Q: What surface of the target does the binder cover?

A: The target is a YbjN domain-containing protein from Robiginitomaculum sp. The binder, a helical minibinder of 75 residues, covers a helical patch rich in aromatic side chains and the loops beside it. All structures and binding outcomes here are computed, not measured.

Q: The target sequence is MNLEPKLEIDLETSSTWEDPLDEVEQFLSEEQIPFERPSETEIQFSVTGTWCEYPMWFRWLAGPALLQVGLGIDTRVPENRRSDVADLVVQINERLLVGHFDMWSGDRTLVFRHGQLFEAGQAIREPLIRKMSAAATEAAEYLVPALNFLLWSDKTVNQAVEAAMFDTVGEA

The starting binder, our first baseline, is SVDAKELIKKMTLEQKRQFNILGRIYQSDDPEAKKIIKKALQNPAGRIEEALRLIEEAQKVLKKKFPHFFKEIEQ

Modelled complex:
Amino acid sequence: MNLEPKLEIDLETSSTWEDPLDEVEQFLSEEQIPFERPSETEIQFSVTGTWCEYPMWFRWLAGPALLQVGLGIDTRVPENRRSDVADLVVQINERLLVGHFDMWSGDRTLVFRHGQLFEAGQAIREPLIRKMSAAATEAAEYLVPALNFLLWSDKTVNQAVEAAMFDTVGEA
Amino acid sequence: SVDAKELIKKMTLEQKRQFNILGRIYQSDDPEAKKIIKKALQNPAGRIEEALRLIEEAQKVLKKKFPHFFKEIEQ
């Protein structure tokens, strides 16, 4: 019986990632964080922060080859405070090195988002996942106290940002 | 008015969690709750120790009136 050598040049993975969120599941399992996977492209979980629990997700967007982390702030912005909170969001975002907050137009909740683009054949690796999760939670740790002081004390936006107090970018 | 940065620095982890719960109750727009919470954070003396005491008193009063906010977050 002769077995001919098999010459394969199709080791390319240039068009698709087979399991883009496997590294996210590995990260969450290693951290003993419970999670749900509602689809092939989304994982949902929560992280315990200093101020509260933060609902979070990772999403894979195959078209742009984008891995996205998201984090929700469980606060509905009152309609008469929308302008002040938008200013707070702008000032907080100026201080962030990674990602940004937006106000969700439907229900006026705040959401952090950050995305990483991948080239064909690039691996999605757990250290990146961990850094993306940390960036989201660190951003929330700045926003939450600032938002509370803005919404239910007599602080201005600048005072609320300074009260959260880590780095001030220029004049406040 | 209380120096907010100094207040945050003096809070324990438990006090920070209580602070956020009070913020959630404030957003429920109950007029009595809003008065209690504003008193805790807008005290005229501006003393940190007094602010922390008022926050703790507010939490105790509001836990009786709005227990569900504390059940959801209480550990």

Binder R17 hydrogen-bonds to the backbone of target G49 and T50 and touches W51 and C52. Binder F19 sits against target W51, N148, F149 and W152, and Q27 against T75. Is predicted binding up, down or flat with R17K, F19L and Q27A?

A: Far down, with no reliable placement on the target. All three side chains shrink and may lose contact, but their effects can't be separated.

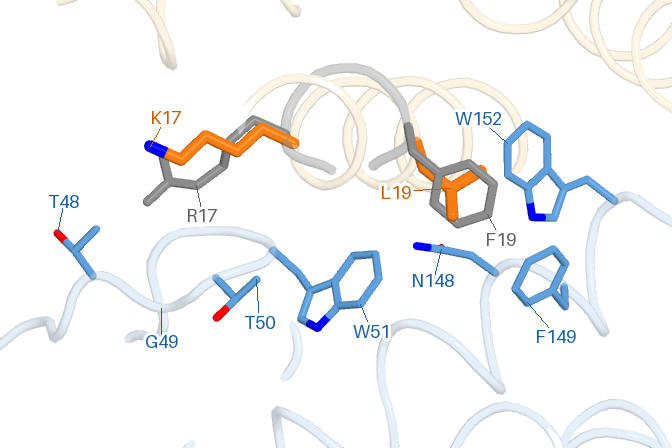
F19L and R17K near target T50, W51, F149 and W152, with old side chains gray, new ones orange and target residues blue. Each close-up shows one of several predicted models, with close polar atoms joined by dashes; some don't hold up in repeat predictions, and the text doesn't count them.

Q: Binder N20 touches target W51 and hydrogen-bonds to its backbone and to N148. Would N20L tighten or loosen the modelled grip?

A: Loosen it greatly, leaving the binding mode uncertain. Leucine is similar in size, but its side chain cannot hydrogen-bond, so the amide's links between target loop and helix probably matter.

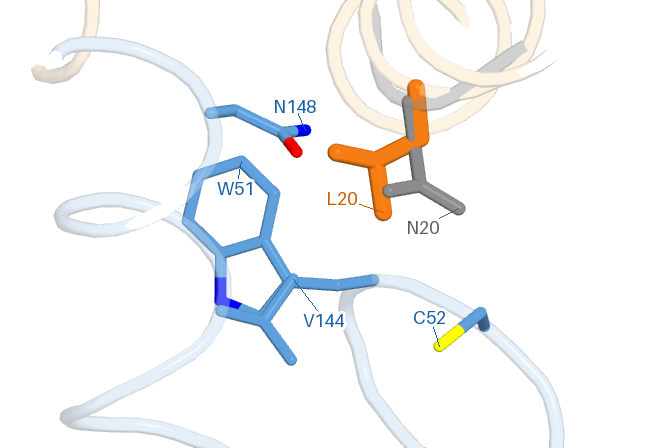
N20L beside target W51, V144 and N148.

Q: Binder S1 hydrogen-bonds to target K155, R17 holds the G49–T50 backbone, and Q42 touches D154. Any predicted penalty from S1V, R17K and Q42F?

A: Yes, a large one, and no dependable pose. Valine lacks serine's hydroxyl, and lysine offers fewer hydrogen-bond donors than arginine, but no single replacement can be blamed.

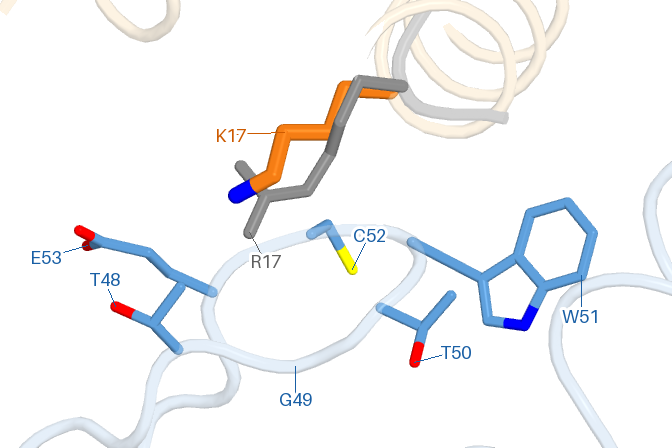
R17K beside target G49, T50, W51 and C52.

Q: Binder A4, in the first helix, rests on target F149. I only have budget for mutants predicted to improve binding. Does A4I qualify?

A: It doesn't; predicted binding goes down and the pose becomes uncertain. Alanine may already fill the space against that ring, leaving no room for a branched side chain.

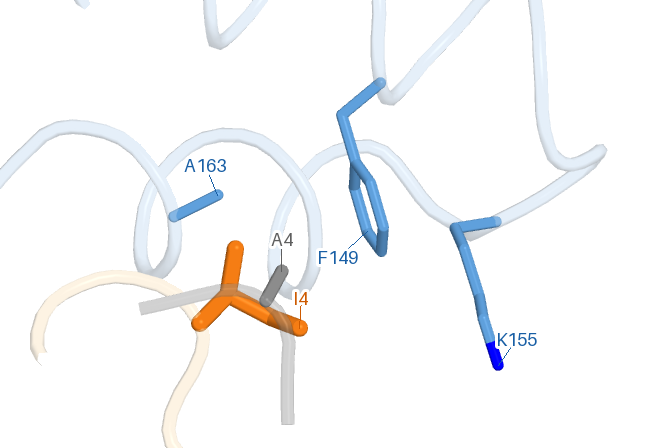
A4I near target F149, K155 and A163.

Q: Along the binder's second helix, R17 bonds to the target's loop, R24 grazes target D74, and Q27 touches T75. Would it be expected to bind better or worse after R17M, R24H and Q27M?

A: Much worse, with no clear docking position. Methionine cannot supply R17's side-chain hydrogen bonds, and histidine is shorter and mostly uncharged near acidic D74. Either could contribute, as could Q27M.

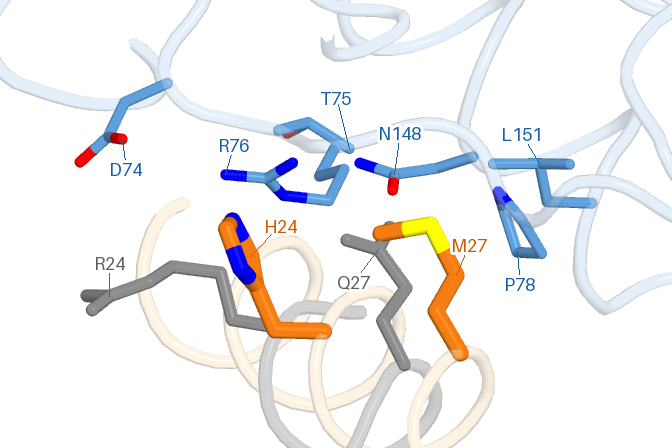
Q27M and R24H near target D74, T75, P78 and L151.

Q: Binder Y26 lies against target W152. In your opinion, does Y26F push predicted affinity up or down?

A: Down, and the placement is no longer reliable. Only the hydroxyl is removed, and it has no identified bond to the target, so the contacts don't explain this loss.

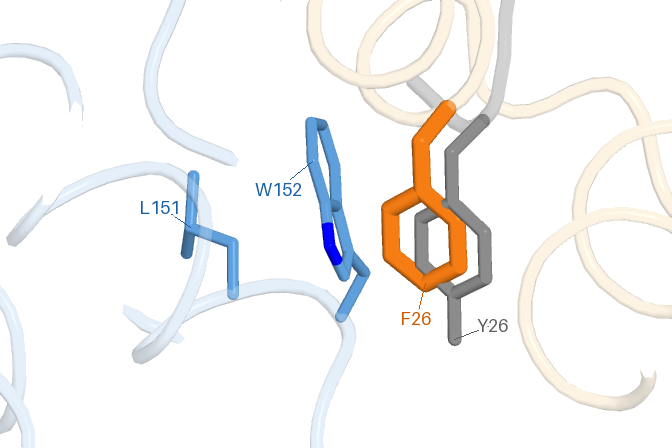
Y26F beside target L151 and W152.

Q: Binder L22 and L41 both press on target W152, while Q75 brushes E53. Up, down or flat for predicted binding with L22F, L41H and Q75M?

A: Far down, without a trustworthy pose. A bulkier ring at 22 or a polar one at 41 could disturb the fit around the tryptophan, though neither is tested alone.

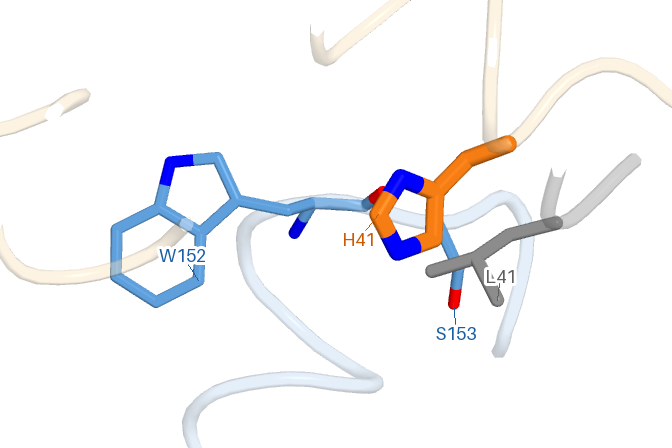
L41H beside target W152 and S153.

Q: Binder Q27 touches target T75. Would Q27I tighten or loosen the predicted hold?

A: Tighten it. I27 keeps T75 and adds target P78 and L151, while binder L41 gains contact with S153. A branched hydrophobic side chain seems to suit this largely nonpolar patch better than an amide. The baseline now includes Q27I.

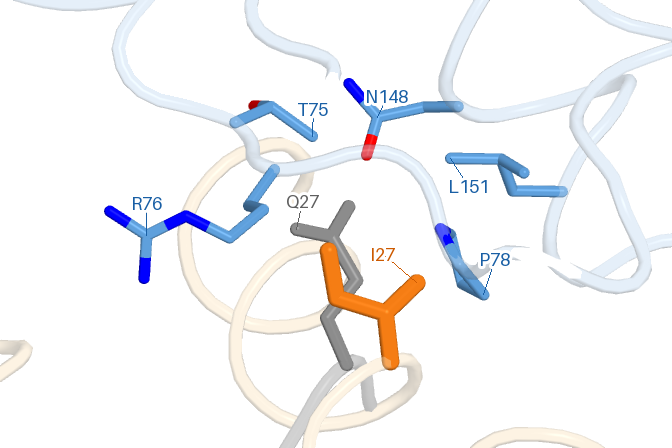
Q27I among target T75, P78 and L151.

Q: Binder A4 meets target F149, R17 bonds to the G49–T50 backbone, and I37, in the third helix, touches W152. Do A4V, R17I and I37F carry a predicted penalty?

A: Yes, a heavy one, with no settled pose. Crowding at 4 or 37 and lost hydrogen bonds at 17 are all plausible causes.

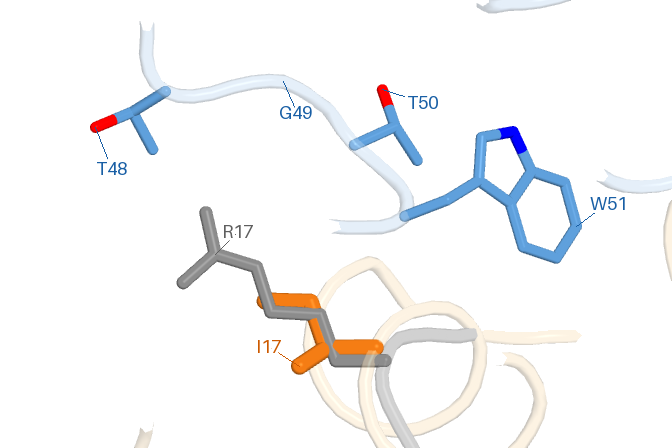
R17I, overlaid on the baseline's pose, near target G49, T50 and W51.

Q: Binder A4 touches target F149, Y26 now touches L151 and W152, and E72 has no steady partner. Does a mutant with A4L, Y26M and E72R earn a place in my budget?

A: It doesn't; predicted binding drops sharply and the pose is unresolved. Enlarging A4 and replacing Y26 each hurt alone earlier, making them suspects here.

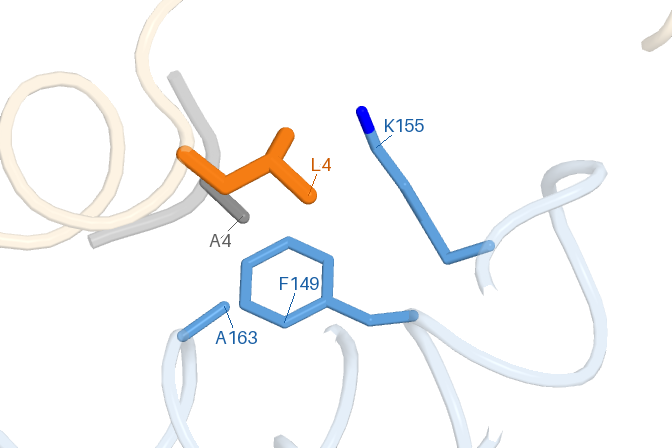
A4L near target F149, K155 and A163.

Q: Binder F19 contacts target W51, N148, F149 and W152. Binder K38 skims W152, and L41 touches W152 and S153. Is binding expected to be better or worse after F19Y, K38S and L41Q?

A: Worse. Y19 loses W51, and S38 has no steady contact. Q41 loses S153 but still touches W152 and hydrogen-bonds to its backbone. Elsewhere, binder L7 loses target F149, and I8 loses W51 and A163. The new bond apparently cannot offset the lost hydrophobic packing, whichever replacement causes that loss.

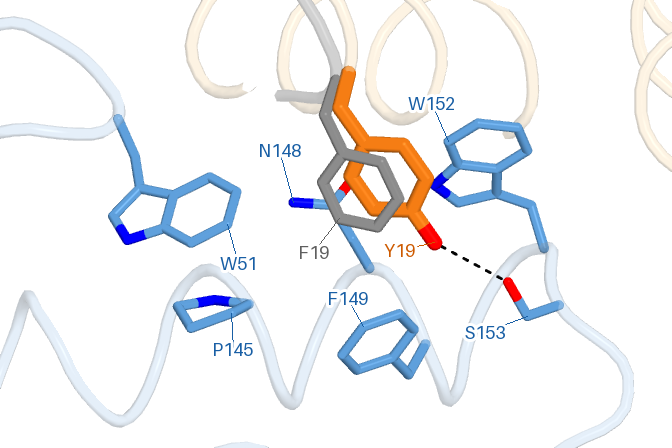
F19Y among target W51, N148, F149 and W152.

Q: Binder F19 touches N148 and those three target aromatics. Which way do you think F19L alone pushes computed affinity?

A: Steeply down, with no dependable placement. Leucine is still hydrophobic, so the ring's size and flat shape probably matter for spanning this cluster. F19L could by itself account for the first mutant's decline.

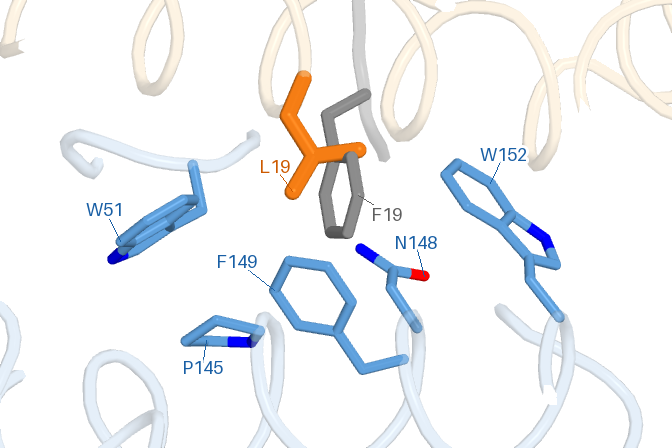
F19L among target W51, P145, F149 and W152.

Q: Binder A4 rests on target F149, R17 bonds to the G49–T50 backbone, and L41 meets W152 and S153. Up, down or flat in the predictions for A4E, R17Y and L41W?

A: Far down, and the binding mode is unclear. A charge beside F149, the loss of arginine's donors and extra bulk against W152 might each contribute.

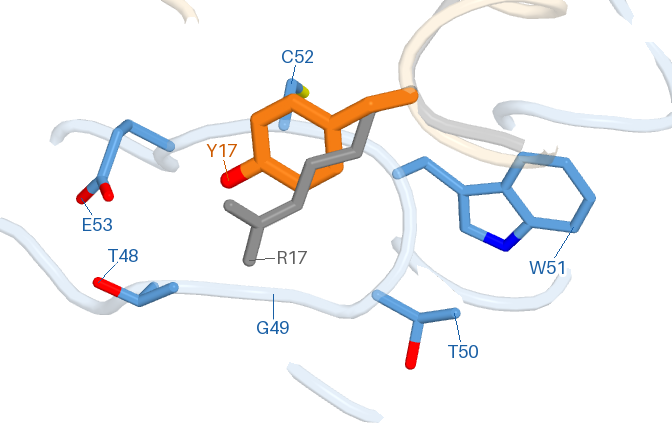
R17Y near target G49, T50, W51 and C52.

Q: Binder I27 touches target T75, P78 and L151, whereas A45 and A51 make no steady contact. Would I27Q, A45E and A51S tighten or loosen the modelled grip?

A: Loosen it. Q27 reaches P78 and L151 but loses T75, and E45 and S51 find no steady partners. This fits the earlier gain from isoleucine alone, although the other two replacements may play a part.

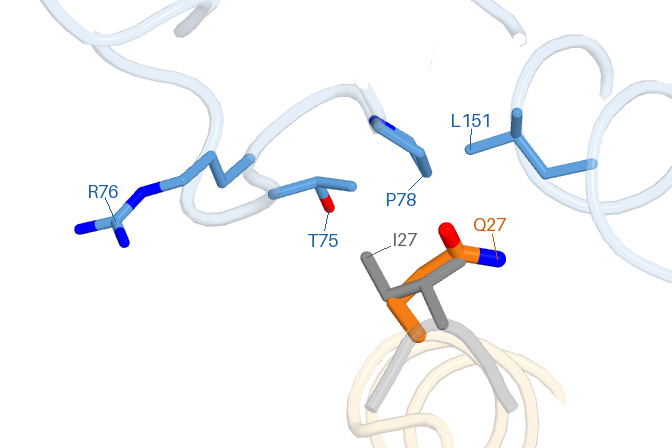
I27Q among target T75, P78 and L151.

Q: Binder Q42, in a loop, now only grazes target W152, S153 and D154. Binder I48 and Q59, in the fourth helix, have no steady target contact. Any predicted penalty from Q42F, I48V and Q59S?

A: None; it's a large bonus. F42 settles against S153 and D154, while V48 and S59 still make no steady contact. The broad ring may cover that target loop better, but the other two could act through the binder's fold, so the credit stays with the group. Q42F also appeared in an earlier mutant that lost ground, alongside different replacements. All three enter the baseline.

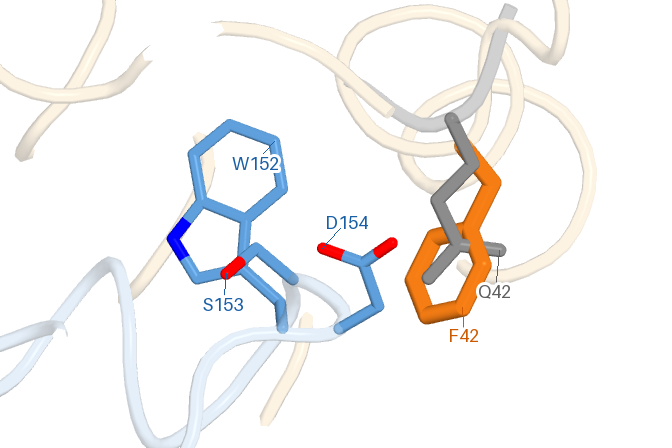
Q42F beside target W152, S153 and D154.

Q: Binder R17 holds the target's G49–T50 backbone and F19 sits in its aromatic cluster. Binder E72 now touches target C52 and hydrogen-bonds to the E53 backbone. Do R17T, F19W and E72L qualify for my budget?

A: They don't; predicted binding falls a long way, with no reliable pose. Threonine is probably too short to reach, tryptophan may be too large, and leucine cannot replace glutamate's hydrogen bond. Their shares are unknown.

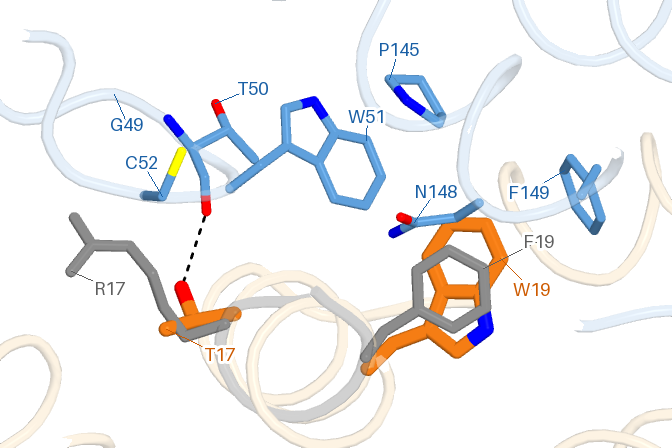
F19W and R17T near target T50, W51, N148 and F149.

Q: Binder K16 lies against target T50 and W51. Would predicted binding be better or worse after K16Y?

A: Much worse, and the placement becomes uncertain. Lysine's slender, flexible chain may fit along the tryptophan where a rigid ring cannot, though the lost charge could also matter.

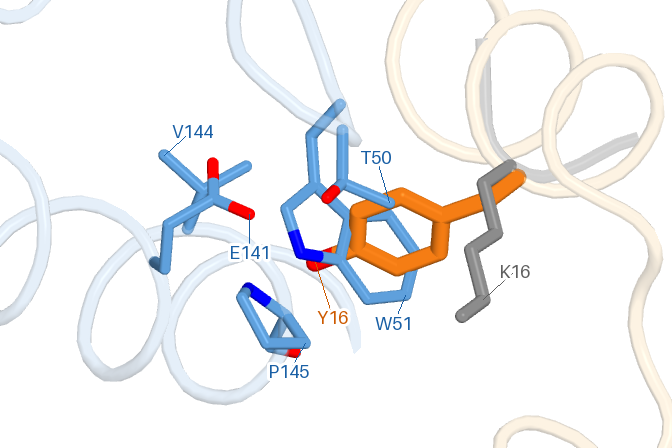
K16Y, overlaid on the baseline's pose, near target T50, W51 and V144.

Q: Which design comes out best overall?

A: The one carrying Q27I, Q42F, I48V and Q59S. It is predicted to bind far better than the start, with a confidently modelled interface.

Its sequence is SVDAKELIKKMTLEQKRQFNILGRIYISDDPEAKKIIKKALFNPAGRVEEALRLIEEASKVLKKKFPHFFKEIEQ

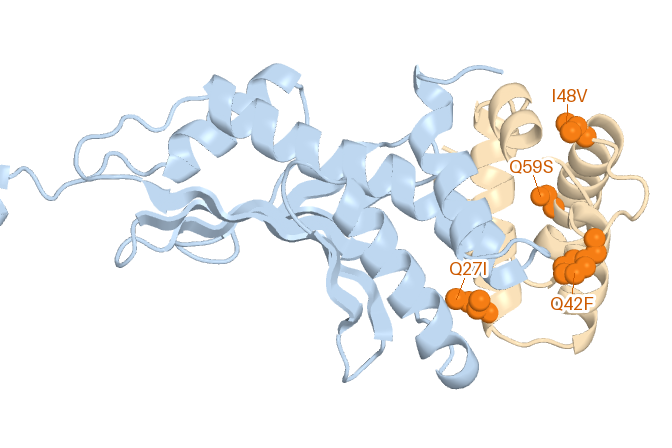
The final complex, with the target pale blue, the binder pale orange and side chains that differ from the start as orange spheres.

Q: What does this target want from a binder?

A: The predictions favor close hydrophobic packing around target W51, F149 and W152. Binder position 19 contacts all three and prefers phenylalanine. Small A4, with L7 and I8, covers target F149. Binder L22, Y26, I37 and L41 surround target W152, and slender K16 lies along W51.

They also favor polar partners for the target's loops. Binder N20 hydrogen-bonds to target N148, and R17 to the G49–T50 backbone. Every mutant replacing R17 loses ground, though each carries other changes. In the final model, binder S1 bonds to target D154 and K155, R24 forms a salt bridge with D74, and E72 bonds to the E53 backbone.

The predicted gains come at the edges: isoleucine at binder 27 against target T75 and P78, and phenylalanine at 42 against S153 and D154, the latter in company with V48 and S59. The predictions argue against enlarging A4, putting a ring at 16, swapping F19 or Y26 even for similar residues, and trading N20's amide for a hydrophobic side chain.